Mutational analysis of a nanobody designed against a DUF4375 protein

The site on this DUF4375 domain-containing protein from Ancylobacter posed a problem of mixed chemistry. Its strands, loops and helix presented aromatic and aliphatic side chains among acidic and basic ones. A binder to such a surface has to cover nonpolar groups while leaving the nearby charges either solvated or paired.

The target sequence was: MREDGRDVHLRDILHLLQPRGDLAAWELDHGEEGEFWATAIRGHDIDWAQAIAGTGQRLSGAALRARADTLLQVITGEFRAFEGAAAAPWLSVIAFDSSFYAIETEDEAVLALARQHFIW

The starting nanobody (VHH) sequence was: QVQLVESGGGLVQPGGSLRLSCAASGITISLFTMGWYRQAPGKQRELVARSRRDGGTYYADSVKGRFTISRDNDKSTVYLQMNSLKPEDTAVYYCNIGTLLISSDGILPSWGQGTQVTVSS

Co-folded model of the target and the binder:
């Protein structure tokens, strides 16, 4: 039951980043405490993320977004987007403390867009 | 509740120095990029300096070599040492998380009141 607001989910952030985010290559990593954890519609729906977190495997942003539809809340983990052959990520989405998503980026346009979208 | 409280501003002559402090509560600053921003009357707020969680720093060209950002994670405090101050440094200075935080309660934290720095003879 949600009165005046909505929960923010990983899928909402990934939707905001379209189409650029879909074209990026994403790495998943463990959170600051060395773990990846999320709640999901079905318990096993996090297995794919846990299997690839920290391995350096990449998936397209479109594939990540499709899989994020089954996740309810990422408790801890990091999602890094890379464009082309760049060594540094364009941005990172960091879930921590079961309460927050952080967007870490030097791209001020992305930060401005997110601020406009998530205003309460 | 996340709060950031700035202090250390004041009136200073050109060429002088000030050290600003930003006391944080309700967050663990070691996890985030932290930033100092300033806003002069009639102008947009601008980024002045950034301390990234990996230890890297950034400075706007207008302050490079004169300002130094630092942090004390144990005291949850971020500092801005401002040397060789110029009249164009006159502004209200704010600290904020340089990383955008999104929660069910919205975007956090809100901007505080800041601390006024006035450089005038």
């Amino acid at each position: 039951m949600r009165e005046d607001g909505r929960d923010v989910h990983l899928r909402d952030i990934l939707h905001l980043l379209q189409p650029r985010g879909d074209l990026a290559a994403w790495e998943l990593d463990h959170g600051e405490e060395g773990e990846f954890w999320a709640t999901a519609i079905r318990g096993h729906d996090i297995d794919w993320a846990q299997a690839i977190a920290g391995t350096g495997q990449r998936l397209s942003g479109a594939a990540l977004r499709a899989r994020a539809d089954t996740l309810l809340q990422v408790i801890t983990g990091e999602f890094r987007a890379f464009e082309g052959a760049a060594a540094a990520p364009w941005l990172s989405v960091i879930a921590f403390d079961s309460s927050f998503y952080a967007i870490e980026t030097e791209d001020e346009a992305v930060l401005a867009l997110a601020r406009q979208h998530f205003i309460w | 509740q996340v709060q950031l409280v700035e202090s250390g501003g004041g009136l200073v002559q050109p060429g002088g120095s000030l050290r600003l402090s930003c006391a944080a509560s309700g967050i663990t600053i070691s996890l985030f990029t932290m930033g100092w921003y300033r806003q002069a009357p009639g102008k947009q707020r601008e980024l002045v300096a950034r301390s990234r969680r990996d230890g890297g720093t950034y400075y706007a060209d207008s302050v490079k070599g004169r300002f130094t950002i630092s942090r004390d994670n144990d005291k949850s405090t971020v500092y801005l040492q401002m040397n060789s101050l110029k009249p164009e440094d006159t502004a209200v200075y704010y600290c904020n998380i340089g990383t955008l935080l999104i929660s069910s309660d919205g975007i956090l934290p809100s901007w505080g009141q800041g601390t006024q720095v006035t450089v005038s003879s």

All structures and outcomes described here were computed, and none was tested by experiment. Residues are numbered sequentially along each chain, without an antibody numbering scheme.

In the starting model, binder Leu100 and Ile102 of CDR3 formed backbone hydrogen bonds with target Ile103 and Tyr101, respectively, while their side chains lay against a largely nonpolar surface. In CDR1, Leu31 and Phe32 rested on target Phe96. In CDR2, Arg50 and Arg53 formed salt bridges with target Glu108 and Glu78, respectively. Each step mutated the working design, meaning the best design obtained up to that point.

The first step combined T99Q and L101P in CDR3, and predicted binding was weaker. Binder Thr99 had hydrogen bonded to target Glu104, and binder Leu101 had contacted target Phe96 and Ala102. The variant could not be placed reliably on the target. Proline restricts the backbone and may have distorted the segment that paired with the target strand, although its effect could not be separated from that of the glutamine.

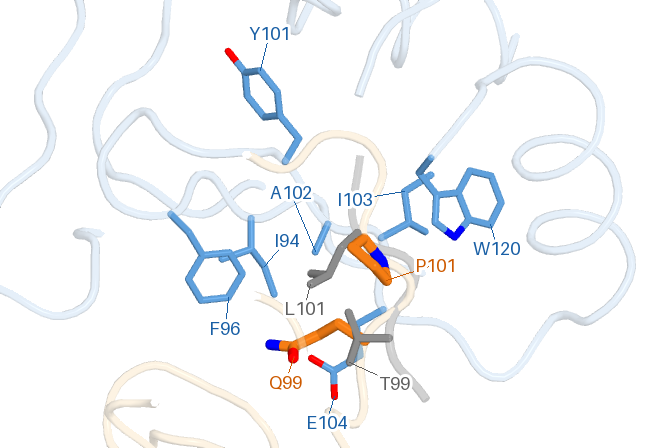
The T99Q and L101P mutations near target Phe96, Ala102 and Glu104, with old side chains in gray, new ones in orange and target residues in blue. In every panel, a dashed line is a polar contact in that particular model; a bond that most other predictions lack is treated as absent in the text.

The next step, R53S in CDR2, was expected to reduce affinity. Binder Arg53 had paired with target Glu78, and the serine variant gave no dependable model of the complex. Serine is short and uncharged, so loss of that salt bridge was a plausible cause.

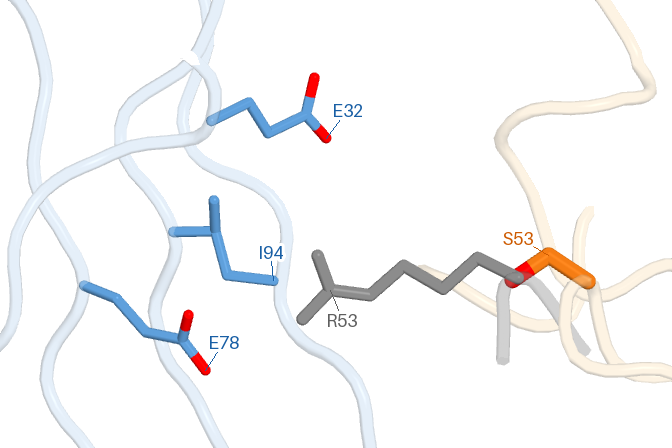
The R53S mutation beside target Glu32, Glu78 and Ile94.

A variant carrying R53N and L100R scored far below the working design. Besides removing the charge that faced target Glu78, this step replaced a leucine that had nestled against target Ile103 and the helix residues Leu111, Ala114 and Arg115. No binding mode emerged with confidence. An arginine would probably be ill suited to this mostly nonpolar patch with a positive charge at its edge, but the share due to each mutation was unknown.

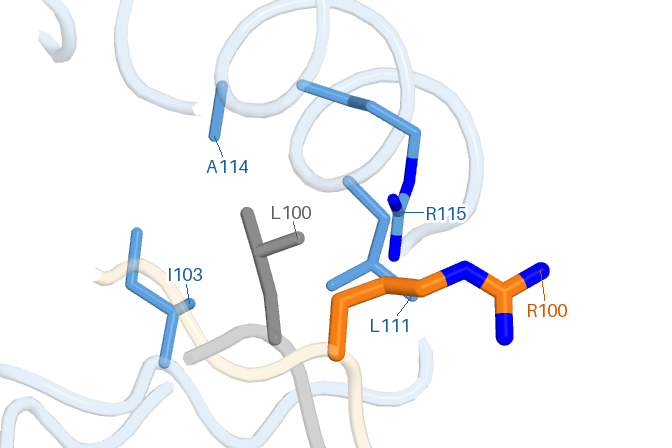
The L100R mutation among target Ile103, Leu111, Ala114 and Arg115.

With I102V in CDR3, predicted affinity was essentially unchanged, and the starting sequence remained the working design. Valine kept the backbone hydrogen bond to target Tyr101 and the contacts with target Val8 and Phe118, but no longer reached target Ile103. Elsewhere, binder Arg52 met target Glu106 and binder Leu101 met target Phe100, while binder Ile107 lost contact with target Arg115. The position appeared to tolerate a slightly smaller aliphatic group.

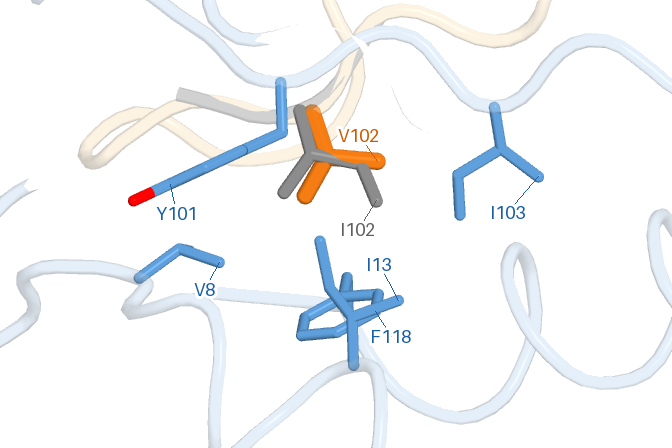
The I102V mutation with target Val8, Tyr101, Ile103 and Phe118.

Introducing F32Y into CDR1 decreased predicted affinity. Binder Phe32 had lain against target Phe96, whereas the placement of the tyrosine variant was too uncertain to assign contacts. Tyrosine differs only by a hydroxyl, which suggested that extra length or polarity was poorly accommodated here.

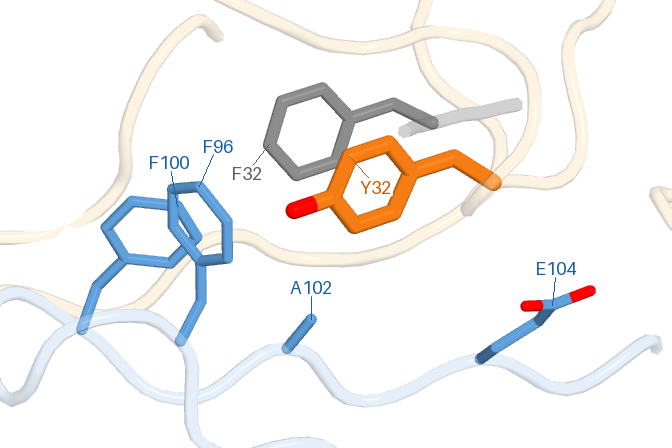
The F32Y mutation near target Phe96, Phe100, Ala102 and Glu104.

At the same position, F32L increased predicted affinity and was carried forward. Leucine preserved the contact with target Phe96, and more of CDR1 became engaged: binder Ile27 settled against target Phe96 and Phe100, and the backbone of binder Thr28 hydrogen bonded to target Asp97. A side chain that was smaller than either aromatic residue, yet still nonpolar, may have let the loop fit more closely over the target rings.

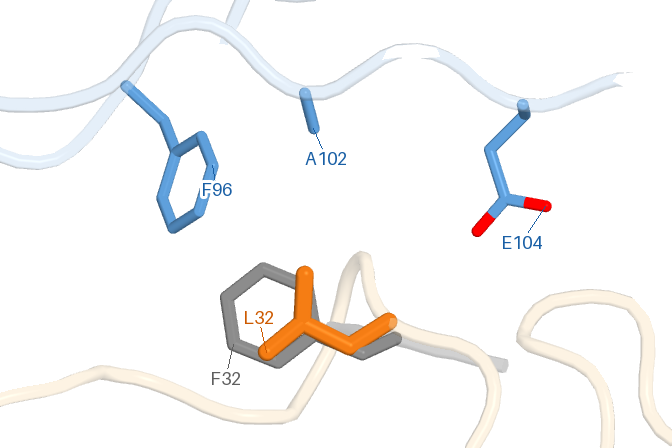
The F32L mutation near target Phe96, Ala102 and Glu104.

The adjacent mutations L32G and T33I together gave what was expected to be a weaker binder. Binder Gly32 made a backbone hydrogen bond to target Glu104 in place of the leucine contact with target Phe96. Binder Ile33 lay against target Thr105 and Glu106, without the hydrogen bond that threonine had made to Glu104. Binder Arg50 and Arg53 gained salt bridges with target Glu108 and Glu104, but binder Val2 and Ile27 came away from target Phe100, and Ile27 also left Phe96. The new polar contacts apparently did not compensate for the lost packing on these rings, though neither mutation was tested alone.

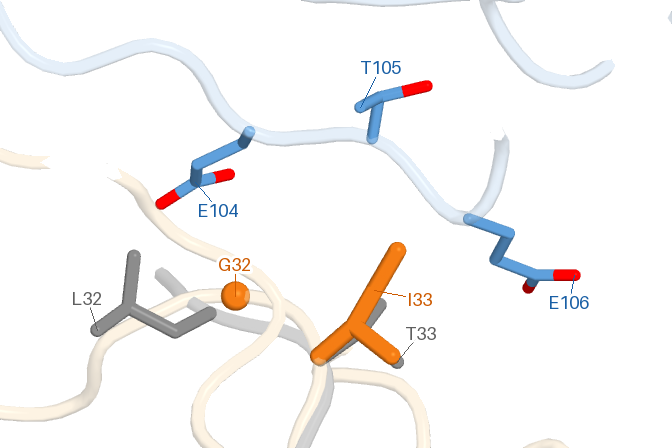
The L32G and T33I mutations near target Glu104, Thr105 and Glu106, with the previous binder superimposed on the new pose.

The R53H variant scored below the working design. Histidine only grazed target Glu104 and did not reproduce the salt bridge to target Glu78. Like the serine and asparagine tried earlier, it is shorter than arginine and largely uncharged at neutral pH, consistent with a need for reach, positive charge or both.

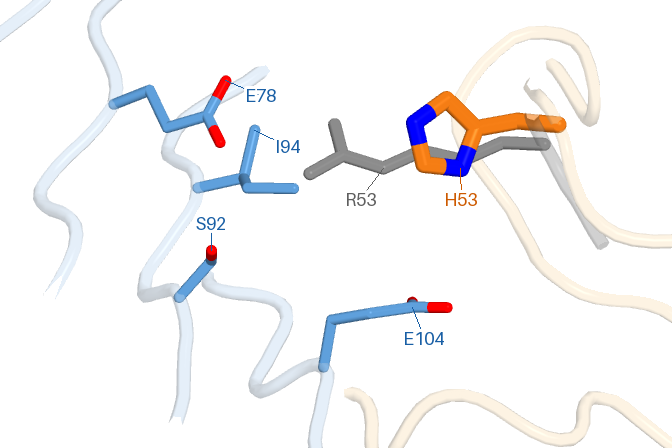
The R53H mutation with target Glu78, Ser92, Ile94 and Glu104.

The following step introduced I102D, and predicted binding was much weaker. In the working design, binder Ile102 sat among target Val8, Ile13, Ile103 and Phe118. The aspartate variant had no well-defined position on the target. Burying a carboxylate among those side chains would cost it its water without supplying a counter-charge, which probably accounted for the contrast with valine.

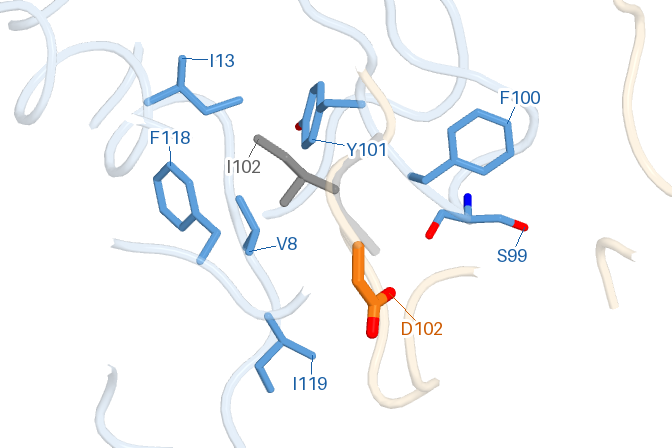
The I102D mutation near target Val8, Ile13, Tyr101 and Phe118.

The CDR3 mutation L101V was expected to enhance affinity, and it joined F32L in the working design. Leucine had contacted target Phe96 and Ala102, whereas valine touched both target Phe96 and Phe100. Target Glu104 also changed partners, losing hydrogen bonds from binder Thr33 and Thr99 and gaining a salt bridge with binder Arg53. Valine favors an extended backbone and may have suited this strand-like segment, but the altered packing or the new ion pair could also have contributed.

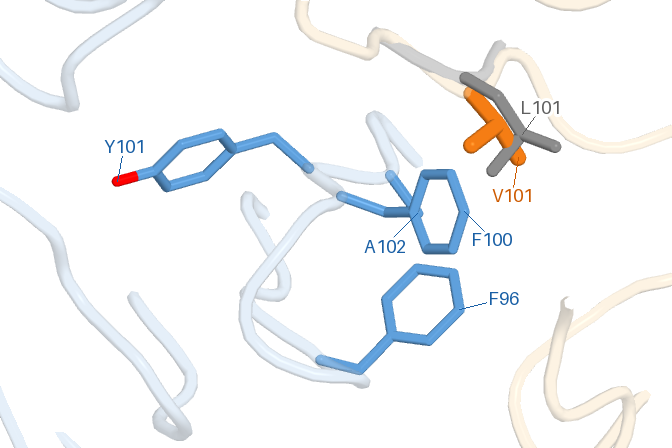
The L101V mutation beside target Phe96, Phe100, Tyr101 and Ala102.

When I102R was applied to this design, predicted affinity decreased sharply. Arginine abandoned the contacts with target Val8, Ile103 and Phe118 side chains and the backbone bond to target Tyr101, instead forming a salt bridge with target Asp7 and a backbone bond with Val8. The binder shifted, and although some polar contacts formed elsewhere, binder Leu100 lost its backbone bond to target Ile103 and binder Arg50 came close to the like charge of target Arg115. Together with the aspartate result, this suggested that the pocket disfavored a charge of either sign.

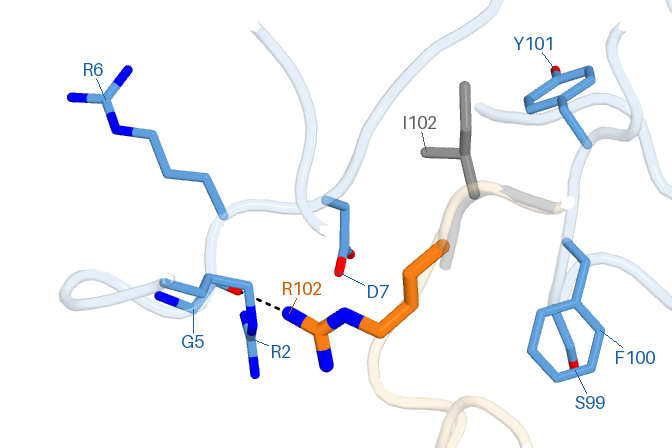
The I102R mutation near target Arg6, Asp7, Phe100 and Tyr101.

The I102L variant scored about level with the working design, so isoleucine was retained. Leucine kept the backbone bond to target Tyr101 and the packing against target Val8, Ile103 and Phe118, and it also reached target Ile13. The similar outcomes for valine, leucine and isoleucine implied that aliphatic character mattered more here than exact shape.

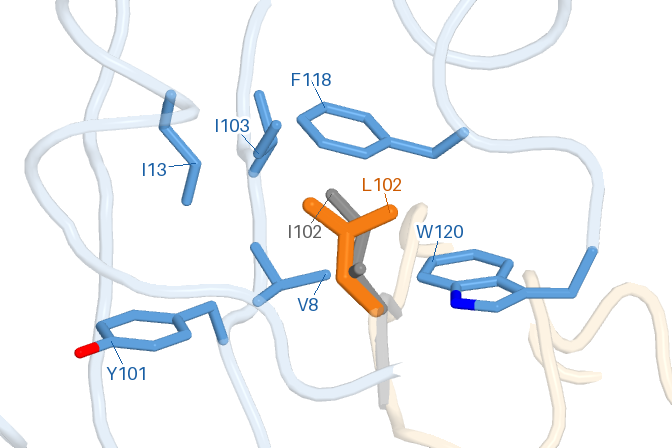
The I102L mutation among target Val8, Ile13, Ile103 and Phe118.

Pairing L32P in CDR1 with G106T in CDR3 was expected to reduce affinity greatly. Binder Leu32 had rested on target Phe96, while binder Gly106 had only brushed target Phe118 and Trp120. The resulting model was too uncertain for its contacts to be interpreted. Introducing proline and replacing glycine both limit the conformations open to a loop, so either mutation might have been responsible.

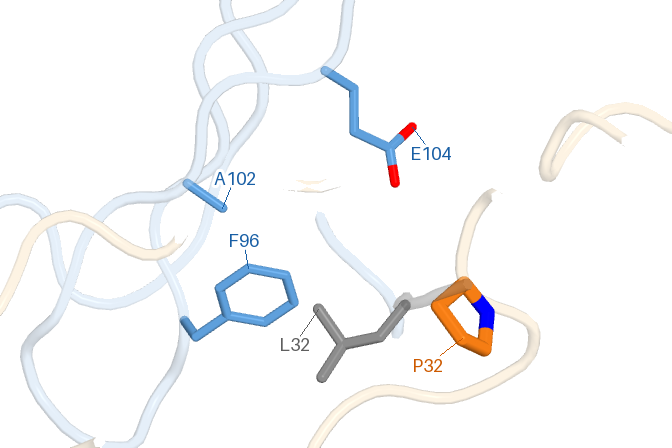
The L32P mutation near target Phe96, Ala102 and Glu104.

The combination of V101T and L108Y made little difference to predicted binding and was not adopted. Binder Thr101 stayed against target Phe100 but lost target Phe96, and binder Tyr108 made no persistent contact where leucine had touched target Phe100. The binder moved, giving up the hydrogen bonds from its Thr28 to target Asp97 and the salt bridge from its Arg53 to target Glu104. In exchange, binder Thr33 hydrogen bonded to that glutamate and binder Leu31 met target Gly31. These gains and losses may have roughly cancelled.

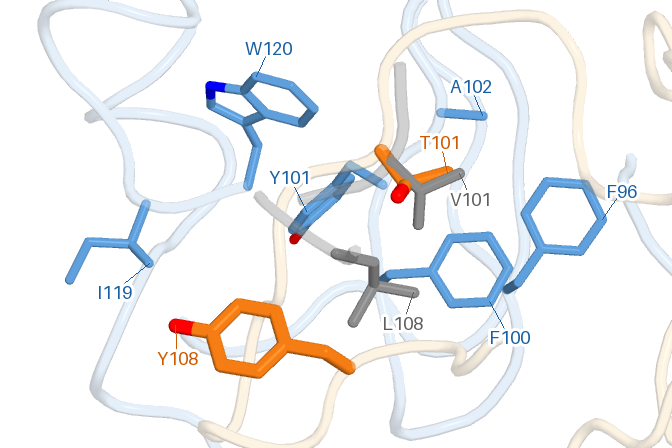
The V101T and L108Y mutations with target Phe96, Phe100, Ala102 and Trp120.

After D105E in CDR3, predicted affinity stayed about the same, and the working design was kept. Both aspartate and glutamate made only glancing contact with target Trp120. Lengthening an acidic side chain at the margin of the interface therefore seemed to matter little.

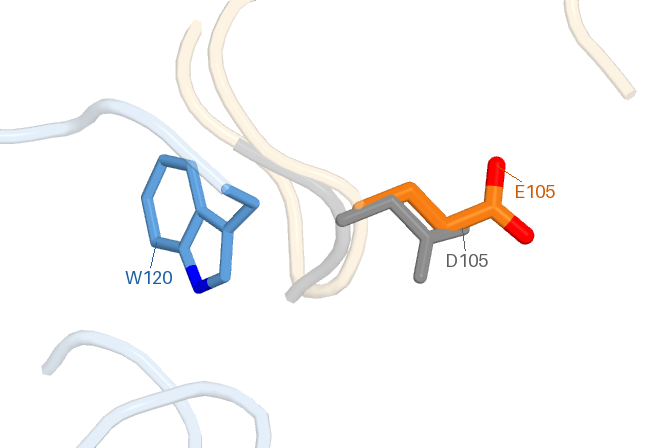
The D105E mutation beside target Trp120.

With L31Y in CDR1 and S104D in CDR3, predicted binding was stronger, and both mutations were kept. Binder Tyr31 retained the contacts of leucine with target Glu32 and Phe96, extended to target Ile94 and hydrogen bonded to the backbone of Glu32. Binder Ser104 had scarcely engaged target Arg6, Ser99 and Trp120, whereas aspartate hydrogen bonded to the backbone of target Val8 and, through its own backbone, to target Trp120. The added bonds may have outweighed two apparent costs: the aspartate lay against the like-charged target Asp7, and binder Val101 lost contact with target Phe96. The gain could not be assigned to either mutation alone.

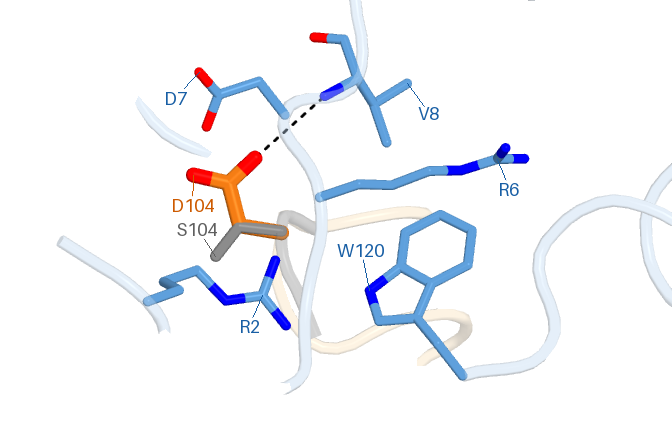
The S104D mutation near target Arg6, Asp7, Val8 and Trp120.

The best design overall carried L31Y, F32L, L101V and S104D. It scored far above the starting nanobody, and its interface was predicted with confidence.

Its sequence was: QVQLVESGGGLVQPGGSLRLSCAASGITISYLTMGWYRQAPGKQRELVARSRRDGGTYYADSVKGRFTISRDNDKSTVYLQMNSLKPEDTAVYYCNIGTLVISDDGILPSWGQGTQVTVSS

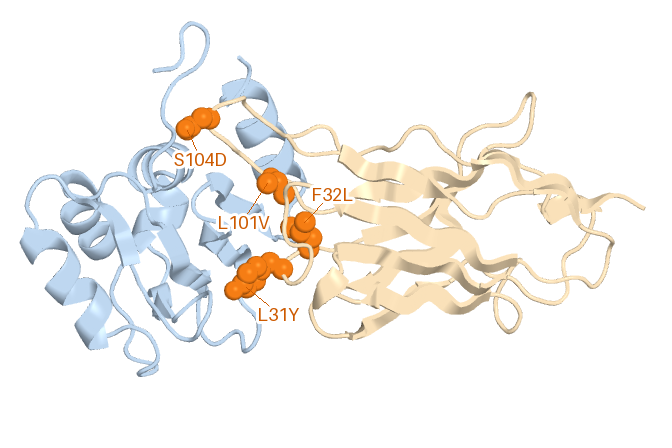
The whole final complex, with the target in pale blue, the binder in pale orange and the side chains that differ from the start as orange spheres.

Overall, the predictions favored a CDR3 that paired its backbone with target Tyr101 and Ile103 and supplied nonpolar side chains around that pairing. These were leucine at binder position 100 against the target helix, valine in preference to leucine at 101, and isoleucine, leucine or valine at 102 against target Val8 and Phe118. In CDR1, they favored leucine over an aromatic residue at 32, with binder Ile27 helping to cover target Phe96 and Phe100. The preferred polar contacts came from binder Arg53, which reached target Glu78 and Glu104, and from binder Tyr31 and Asp104, tested only as a pair, which bonded to the backbone of target loops. The predictions argued most clearly against a charge at binder position 102, and also against a shorter, neutral residue at 53 or tyrosine at 32. Proline at 32 or 101, glycine at 32 and arginine at 100 likewise appeared unfavorable, although each was seen only alongside a second mutation.